# Fitting a minibinder to a Shewanella LprI-like domain

Greasy side chains favor burial, while charged ones need water or a polar partner, and this site mixes the two. Its helices present leucine, valine and aromatic rings among lysines, glutamates and an arginine, beside a largely polar loop. The target is a lysozyme inhibitor LprI-like N-terminal domain-containing protein from Shewanella, and the binder is a helical miniprotein of 64 residues.

Target sequence: MRKFKMLVLLLFSFTAMAEDDSKQLKKEWNETCRNATSYKHGNYCLLKLEEKAVVLLDKKYQTLLEYLKKPDKDRLVDAQNKWIKYVTADCLFYSPTSKEGDYSYTYNVGCRLTHKLQRLEKLEDYNFGKGCNGCSW

Starting binder: MISIYKLYYLVVETIDKFSKEQIEKIIKLFEEQLKYLEDYALGAQPAEGTIQYMKNYLKENKGE

Co-folded model of the target and the binder:
Amino acid sequence: MRKFKMLVLLLFSFTAMAEDDSKQLKKEWNETCRNATSYKHGNYCLLKLEEKAVVLLDKKYQTLLEYLKKPDKDRLVDAQNKWIKYVTADCLFYSPTSKEGDYSYTYNVGCRLTHKLQRLEKLEDYNFGKGCNGCSW
Amino acid sequence: MISIYKLYYLVVETIDKFSKEQIEKIIKLFEEQLKYLEDYALGAQPAEGTIQYMKNYLKENKGE
Repeated sequence: MRKFKMLVLLLFSFTAMAEDDSKQLKKEWNETCRNATSYKHGNYCLLKLEEKAVVLLDKKYQTLLEYLKKPDKDRLVDAQNKWIKYVTADCLFYSPTSKEGDYSYTYNVGCRLTHKLQRLEKLEDYNFGKGCNGCSW
Repeated sequence: MISIYKLYYLVVETIDKFSKEQIEKIIKLFEEQLKYLEDYALGAQPAEGTIQYMKNYLKENKGE
């Protein structure tokens, strides 16, 4: 009896330690990219993280779309499309690639990555099926 | 298999080793690939950023 109960508690502990994808990517960014000593290393590191962020964000977005019904599905599509256009414009303002040198490309990648991680976190916070005060879903 | 993101990195890292004509061809290829992406595709953003960098590089470094 005691041995079986302890085994069950250990299994629950492992499942309770899973982190959101946005938190995992932010941790990886801080641990692997912000300590880079050259801009070329930083660019590759940031682009790898953006690739991961794109995959995870698209997966989460599609999962939410599969859960939602009209008109909420159409509302999420509209919000996502507007967010994508906003990010492009914001990152051109924040770090226009017209600046000389490697810095402008690096800052443009970092701007896009920041937005994608924030958006992924936002989509993760939609607790569909768990109740939301004032939500229609 | 090489991810498109590694290609963006490699082009940016080695852009000073390409001629003006080569950079123009790479830009055109990336612009043609964008036509196959859905409107609002997340993958369009890094392509657009890389294309803009290459265009600015041409203007500032190969304008002769």

Every structure and binding outcome here is computed, and none is measured in the lab. Each round makes swaps in the incumbent, the best design so far, and is judged against it.

## The edges of the site

Problem: Does Y40F/Q45S/E60Q make this a better binder?

Solution: No, it is predicted to be far worse, with no dependable pose. In the incumbent, the binder's loop residue Tyr40 rests on target Asn81 and Lys85. On binder helix 3, Gln45 hydrogen-bonds to target Lys116 and the Ile84 backbone, while Glu60 only grazes the target's loop. Serine may be too short for those bonds, though no swap is tested alone.

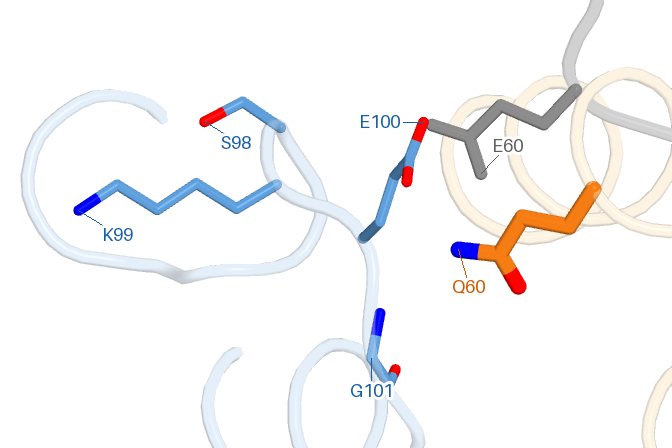
E60Q near target Ser98, Lys99 and Glu100, with the old side chain gray, the new one orange and target residues blue. Only one of the repeated predictions is pictured each time, with dashes for its possible hydrogen bonds; the description keeps to bonds found in a majority of the models.

Problem: Would E13W/P46R make the binder better?

Solution: Probably not; it looks far worse in the model, and its placement is uncertain. Glu13 on binder helix 1 originally meets target Lys40, and Pro46 on helix 3 lies against target Glu50. Tryptophan gives up a favorable charge pairing, and arginine may be too large to exploit the nearby acid.

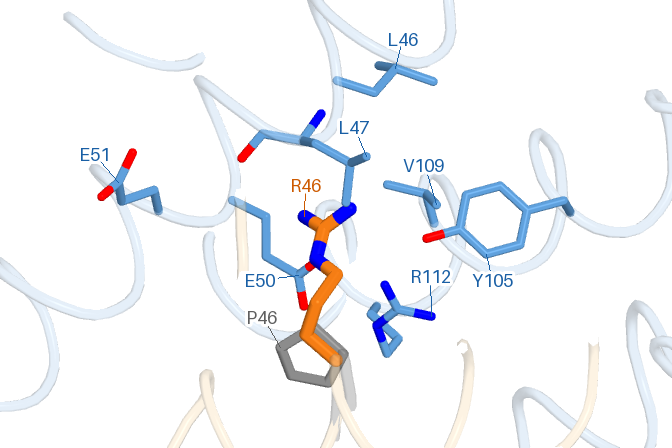
P46R laid onto the incumbent's pose, near target Glu50, Glu51 and Arg112.

Problem: Does Y40R/Q45W tend to improve or spoil predicted binding?

Solution: It tends to spoil predicted binding badly, leaving no reliable pose. Arginine brings positive charge to the binder position beside target Lys85, and tryptophan cannot reproduce Gln45's amide bonding. Either could be responsible.

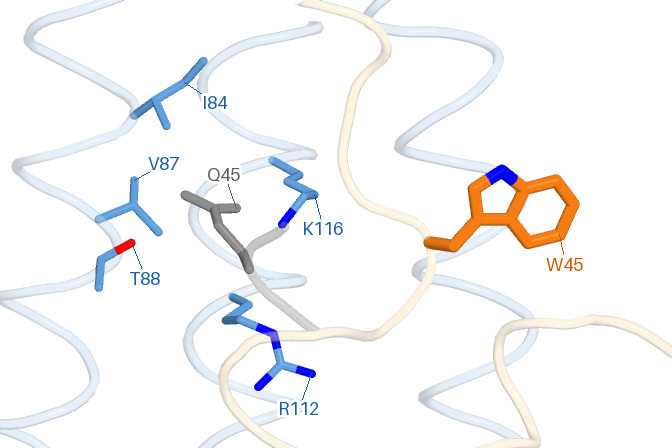
Q45W laid onto the incumbent's pose, near target Ile84, Thr88 and Lys116.

## The contact faces of helices 1 and 3

Problem: Could Y9L/Y53F boost predicted affinity for the target?

Solution: No, it is predicted to reduce binding, and the model cannot place the binder with confidence. Binder Tyr9 had covered target Asn43 and Tyr44, and binder Tyr53 had leaned on target Tyr105. Losing the ring at position 9 or the hydroxyl at 53 may be the cost.

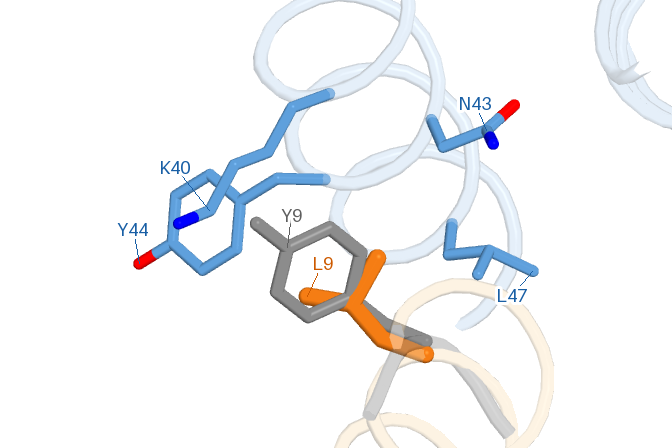
Y9L beside target Asn43, Tyr44 and Leu47.

Problem: Does Y5E/E13R/E60H make this a better binder?

Solution: No, a worse one by prediction, without a settled pose. Binder Tyr5 normally lies across target Leu47, Glu50 and Glu51, so glutamate here puts an acid among acids. Arginine at binder position 13 similarly faces target Lys40. Repulsion is plausible, while the effect of histidine at the lightly touching position 60 is unknown.

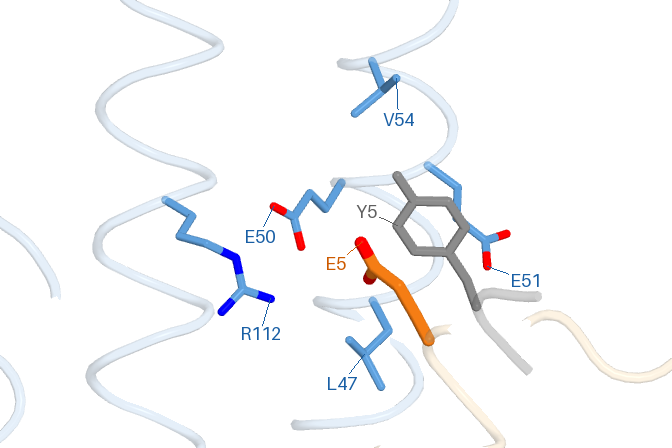
Y5E near target Leu47, Glu50 and Glu51.

Problem: Would L42R/P46Y make the binder better?

Solution: Probably not; as modelled, it looks far worse and has no trustworthy pose. Leu42 on binder helix 3 occupies a hydrophobic pocket formed by target Val54, Leu57, Trp83 and Ile84, an unwelcoming place for a charge. Tyrosine may also crowd target Glu50, where the compact Pro46 sits.

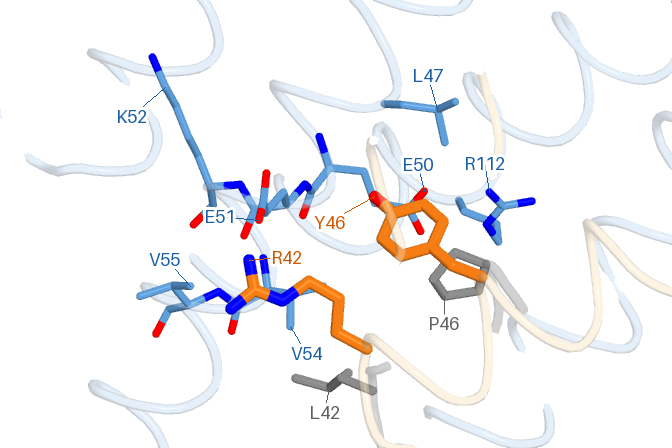
L42R/P46Y laid onto the incumbent's pose, near target Glu50, Val54 and Val55.

Problem: Does Y9F/G49S tend to improve or spoil predicted binding?

Solution: It tends to improve predicted binding, and this design becomes the incumbent. Binder Phe9 keeps target Tyr44 and trades Asn43 for Leu47, Lys48 and Glu51. On helix 3, where Gly49 hardly reached the target, serine meets Thr97 and Tyr105 and hydrogen-bonds to Arg112. A less polar ring and a new polar link could both help. Elsewhere, binder Tyr5 gains a hydrogen bond to target Glu50, while binder Lys6, Glu13 and Pro46 lose packing.

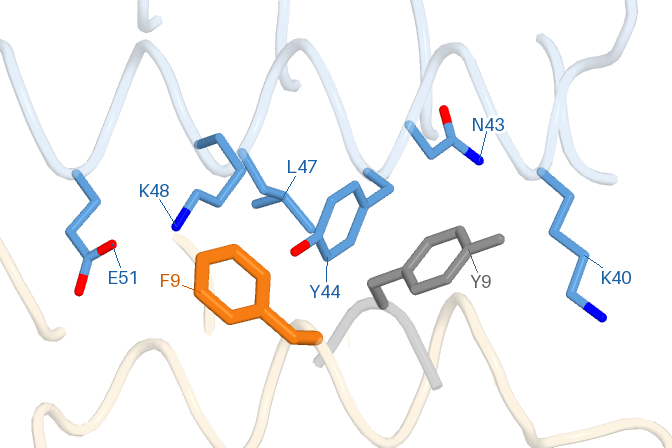
Y9F among target Tyr44, Leu47, Lys48 and Glu51.

## The hydrophobic pocket and the Leu47 patch

Problem: Could Y5F/K25E/L42I boost computed affinity?

Solution: No, computed binding falls sharply, and no convincing pose emerges. Phenylalanine removes the hydroxyl that binder Tyr5 can offer target Glu50, and isoleucine reshapes the side chain in the pocket. Lys25, on binder helix 2, has no lasting target contact to lose.

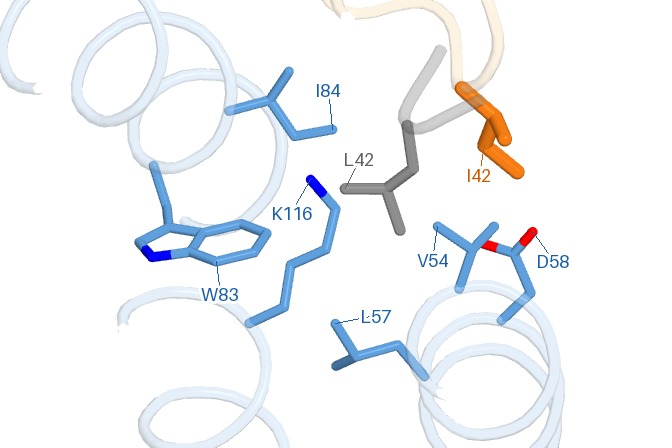
L42I laid onto the incumbent's pose, near target Val54, Leu57, Trp83 and Ile84.

Problem: Does Y5F/L42I make this a better binder?

Solution: No, it is computed to be far worse, so the previous drop does not require K25E. Binder Phe5 stays against target Glu50, Glu51 and Val54 but loses Leu47 and the hydrogen bond. Binder Ile42 keeps the pocket contacts and adds target Lys116. The losses at position 5 may matter in this pose, but the swaps are not separated.

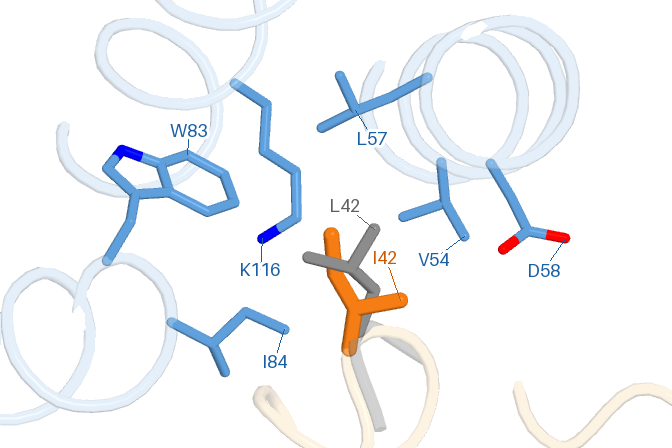
L42I among target Val54, Leu57, Trp83, Ile84 and Lys116.

Problem: Would V12M/L42I make the binder better?

Solution: Probably not; it looks worse in the prediction. On binder helix 1, Val12 touches target Asn43, Tyr44, Leu47 and Tyr105, and methionine keeps these except Tyr44. Binder Ile42 reaches target Lys116 but lets go of Leu57. Both side chains stay hydrophobic, so the trouble may be shape.

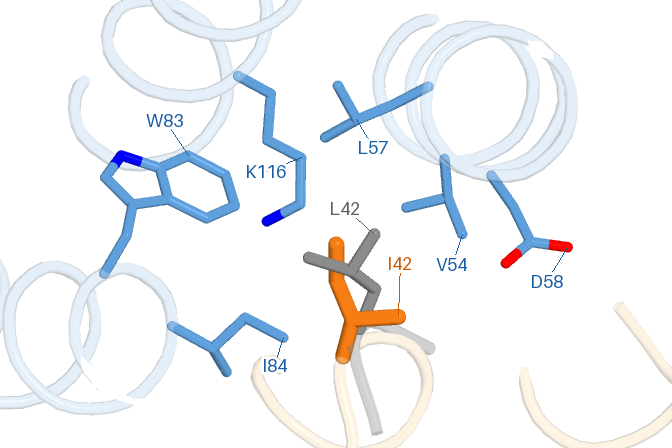
L42I with target Leu57, Trp83, Ile84 and Lys116.

Problem: Does Y8E/V12M tend to improve or spoil predicted binding?

Solution: It tends to spoil predicted binding severely, and the pose becomes unreliable. Tyr8 on binder helix 1 covers target Leu47 in the incumbent, and glutamate is a poor partner for that greasy side chain. Methionine at neighboring position 12 may share the blame.

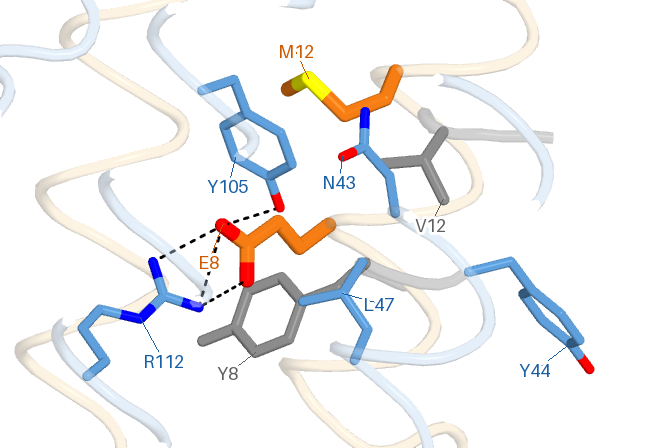
V12M and Y8E near target Tyr44, Leu47 and Tyr105.

Problem: Could Y5F/A41P/M54L boost predicted affinity?

Solution: Yes, it is predicted to boost binding, and all three swaps carry forward. Binder Phe5 retains target Leu47, Glu50 and Glu51 but loses Val54 and the hydrogen bond. On helix 3, Pro41 just brushes target Asn81 and Ile84, whereas Ala41 made no steady contact, and position 54 makes none before or after.

The pose shifts. Binder Tyr40 and Leu42 gain target Asp58, binder Phe9 exchanges target Lys48 and Glu51 for Asn43, and binder Tyr8 leaves target Leu47. Proline or leucine might act through the binder's own shape, but the contacts do not explain the gain. Tyr5's hydroxyl is evidently dispensable in this setting.

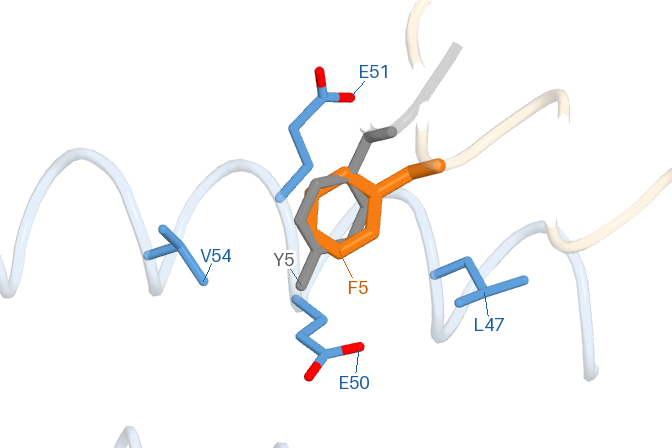
Y5F beside target Leu47, Glu50, Glu51 and Val54.

## The surface around target Tyr105

Problem: Does V12L/E13V make this a better binder?

Solution: No, the prediction is for a worse one. Binder Leu12 adds target Asn43 to valine's Tyr105 contact, and Val13 packs against target Lys40, whereas glutamate had only skimmed Asn43. However, binder Phe9 loses target Leu47, and binder Tyr53 and Asn56 lose contacts with the target's loop. Those losses, or the missing negative charge, may outweigh the new packing.

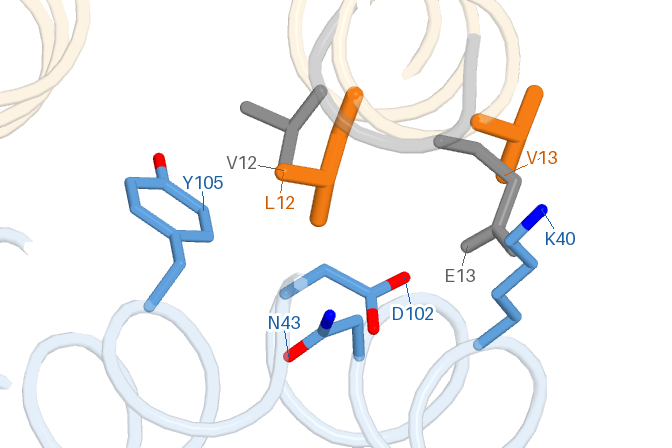
V12L/E13V near target Lys40, Asn43 and Tyr105.

Problem: Would F9W/L42P make the binder better?

Solution: Probably not; it looks far worse in the model. Binder Trp9 extends beyond phenylalanine's Asn43 and Leu47 contacts to target Tyr105, Thr106 and Val109. Binder Pro42 keeps only target Asp58, abandoning the hydrophobic pocket. The vacated pocket is the likelier cause, and proline may also distort helix 3, so tryptophan's own merit remains open.

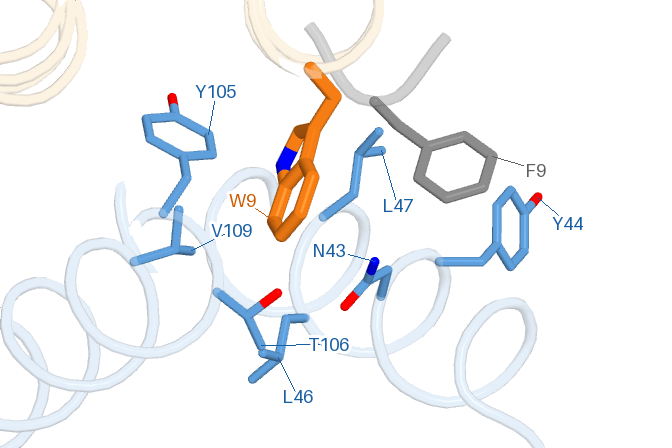
F9W among target Asn43, Leu47, Tyr105, Thr106 and Val109.

Problem: Does V12M/L42I, made in the current incumbent, tend to improve or spoil predicted binding?

Solution: It tends to improve predicted binding, and both swaps are kept. Binder Val12 now touches only target Tyr105, while flexible methionine also reaches Asn43, Leu47, Thr106 and Val109. Binder Ile42 preserves leucine's contacts, including target Leu57, and adds Lys116. Binder Phe5 moves off target Glu50 toward Tyr44 and Lys48, and Tyr8 regains Leu47, although some contacts with the target's loop go.

The same pair fares worse in round 10. The intervening Y5F/A41P/M54L swaps presumably create a pose in which these side chains fit.

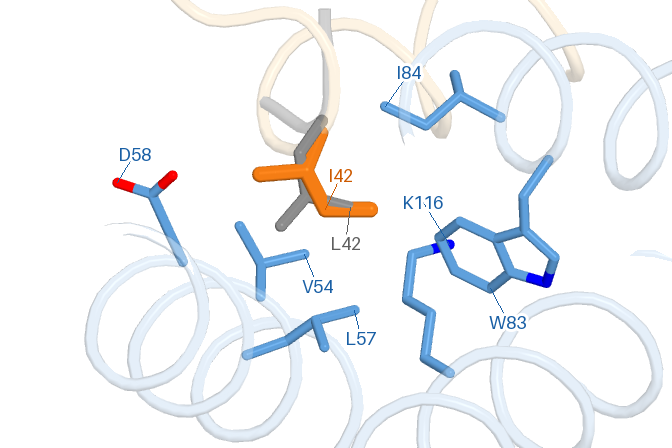
L42I surrounded by target Val54, Leu57, Asp58, Trp83, Ile84 and Lys116.

Problem: Could T50W/E60L boost modelled affinity?

Solution: No, it is expected to reduce binding greatly, with no credible pose. On binder helix 3, Thr50 hydrogen-bonds to target Tyr105 and Arg112, and Glu60 now bonds to target Thr97 and the Ser98 backbone. Tryptophan is probably too bulky to replace threonine, and leucine's side chain cannot hydrogen-bond.

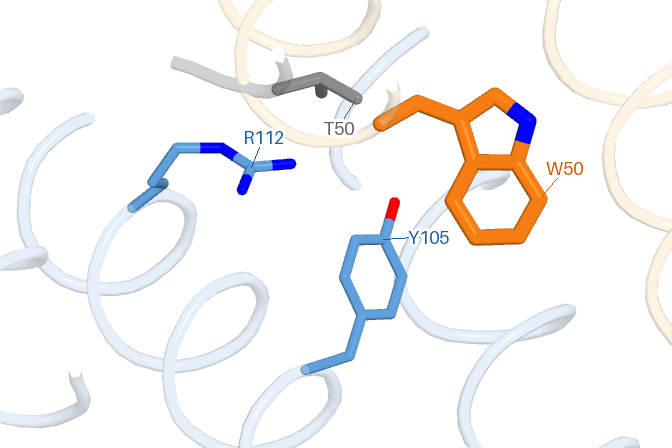
T50W beside target Tyr105 and Arg112.

## The assembled interface

The best design comes from round 15 and carries Y5F/Y9F/V12M/A41P/L42I/G49S/M54L. It is predicted to bind far better than the start, with a confidently modelled interface.

Final binder: MISIFKLYFLVMETIDKFSKEQIEKIIKLFEEQLKYLEDYPIGAQPAESTIQYLKNYLKENKGE

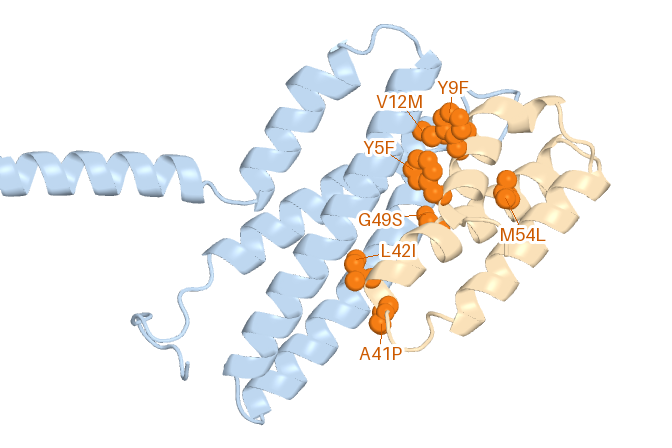
The final complex, with the target pale blue, the binder pale orange and side chains that differ from the start as orange spheres.

## What this target wants

The predictions favor hydrophobic cover around target Tyr44 and Leu47, supplied by aromatic rings at binder positions 5, 8 and 9. In the final pose, Met12 bridges this patch to target Tyr105 and Val109. Binder position 42 suits a branched hydrophobic side chain, leucine or isoleucine depending on the background, in the pocket of target Val54, Leu57, Trp83 and Ile84.

Along helix 3, the favored design has modestly sized polar side chains. Binder Gln45 bonds to target Thr88 and Lys116, while Ser49 rests on Arg112 and Thr50 bonds to Arg112 and Tyr105. Binder Tyr53 packs on target Tyr105, and Glu60 and Asn61 bond to the loop around target Thr97.

The predictions discourage acids at binder positions 5 and 8, arginine or proline at 42, bulky replacements at 45, 46 and 50, and losing the acid at 13 near target Lys40. Each warning comes from combined swaps and is therefore an inference. Conservative hydrophobic swaps depend on their surroundings and are worth retesting once the modelled pose changes.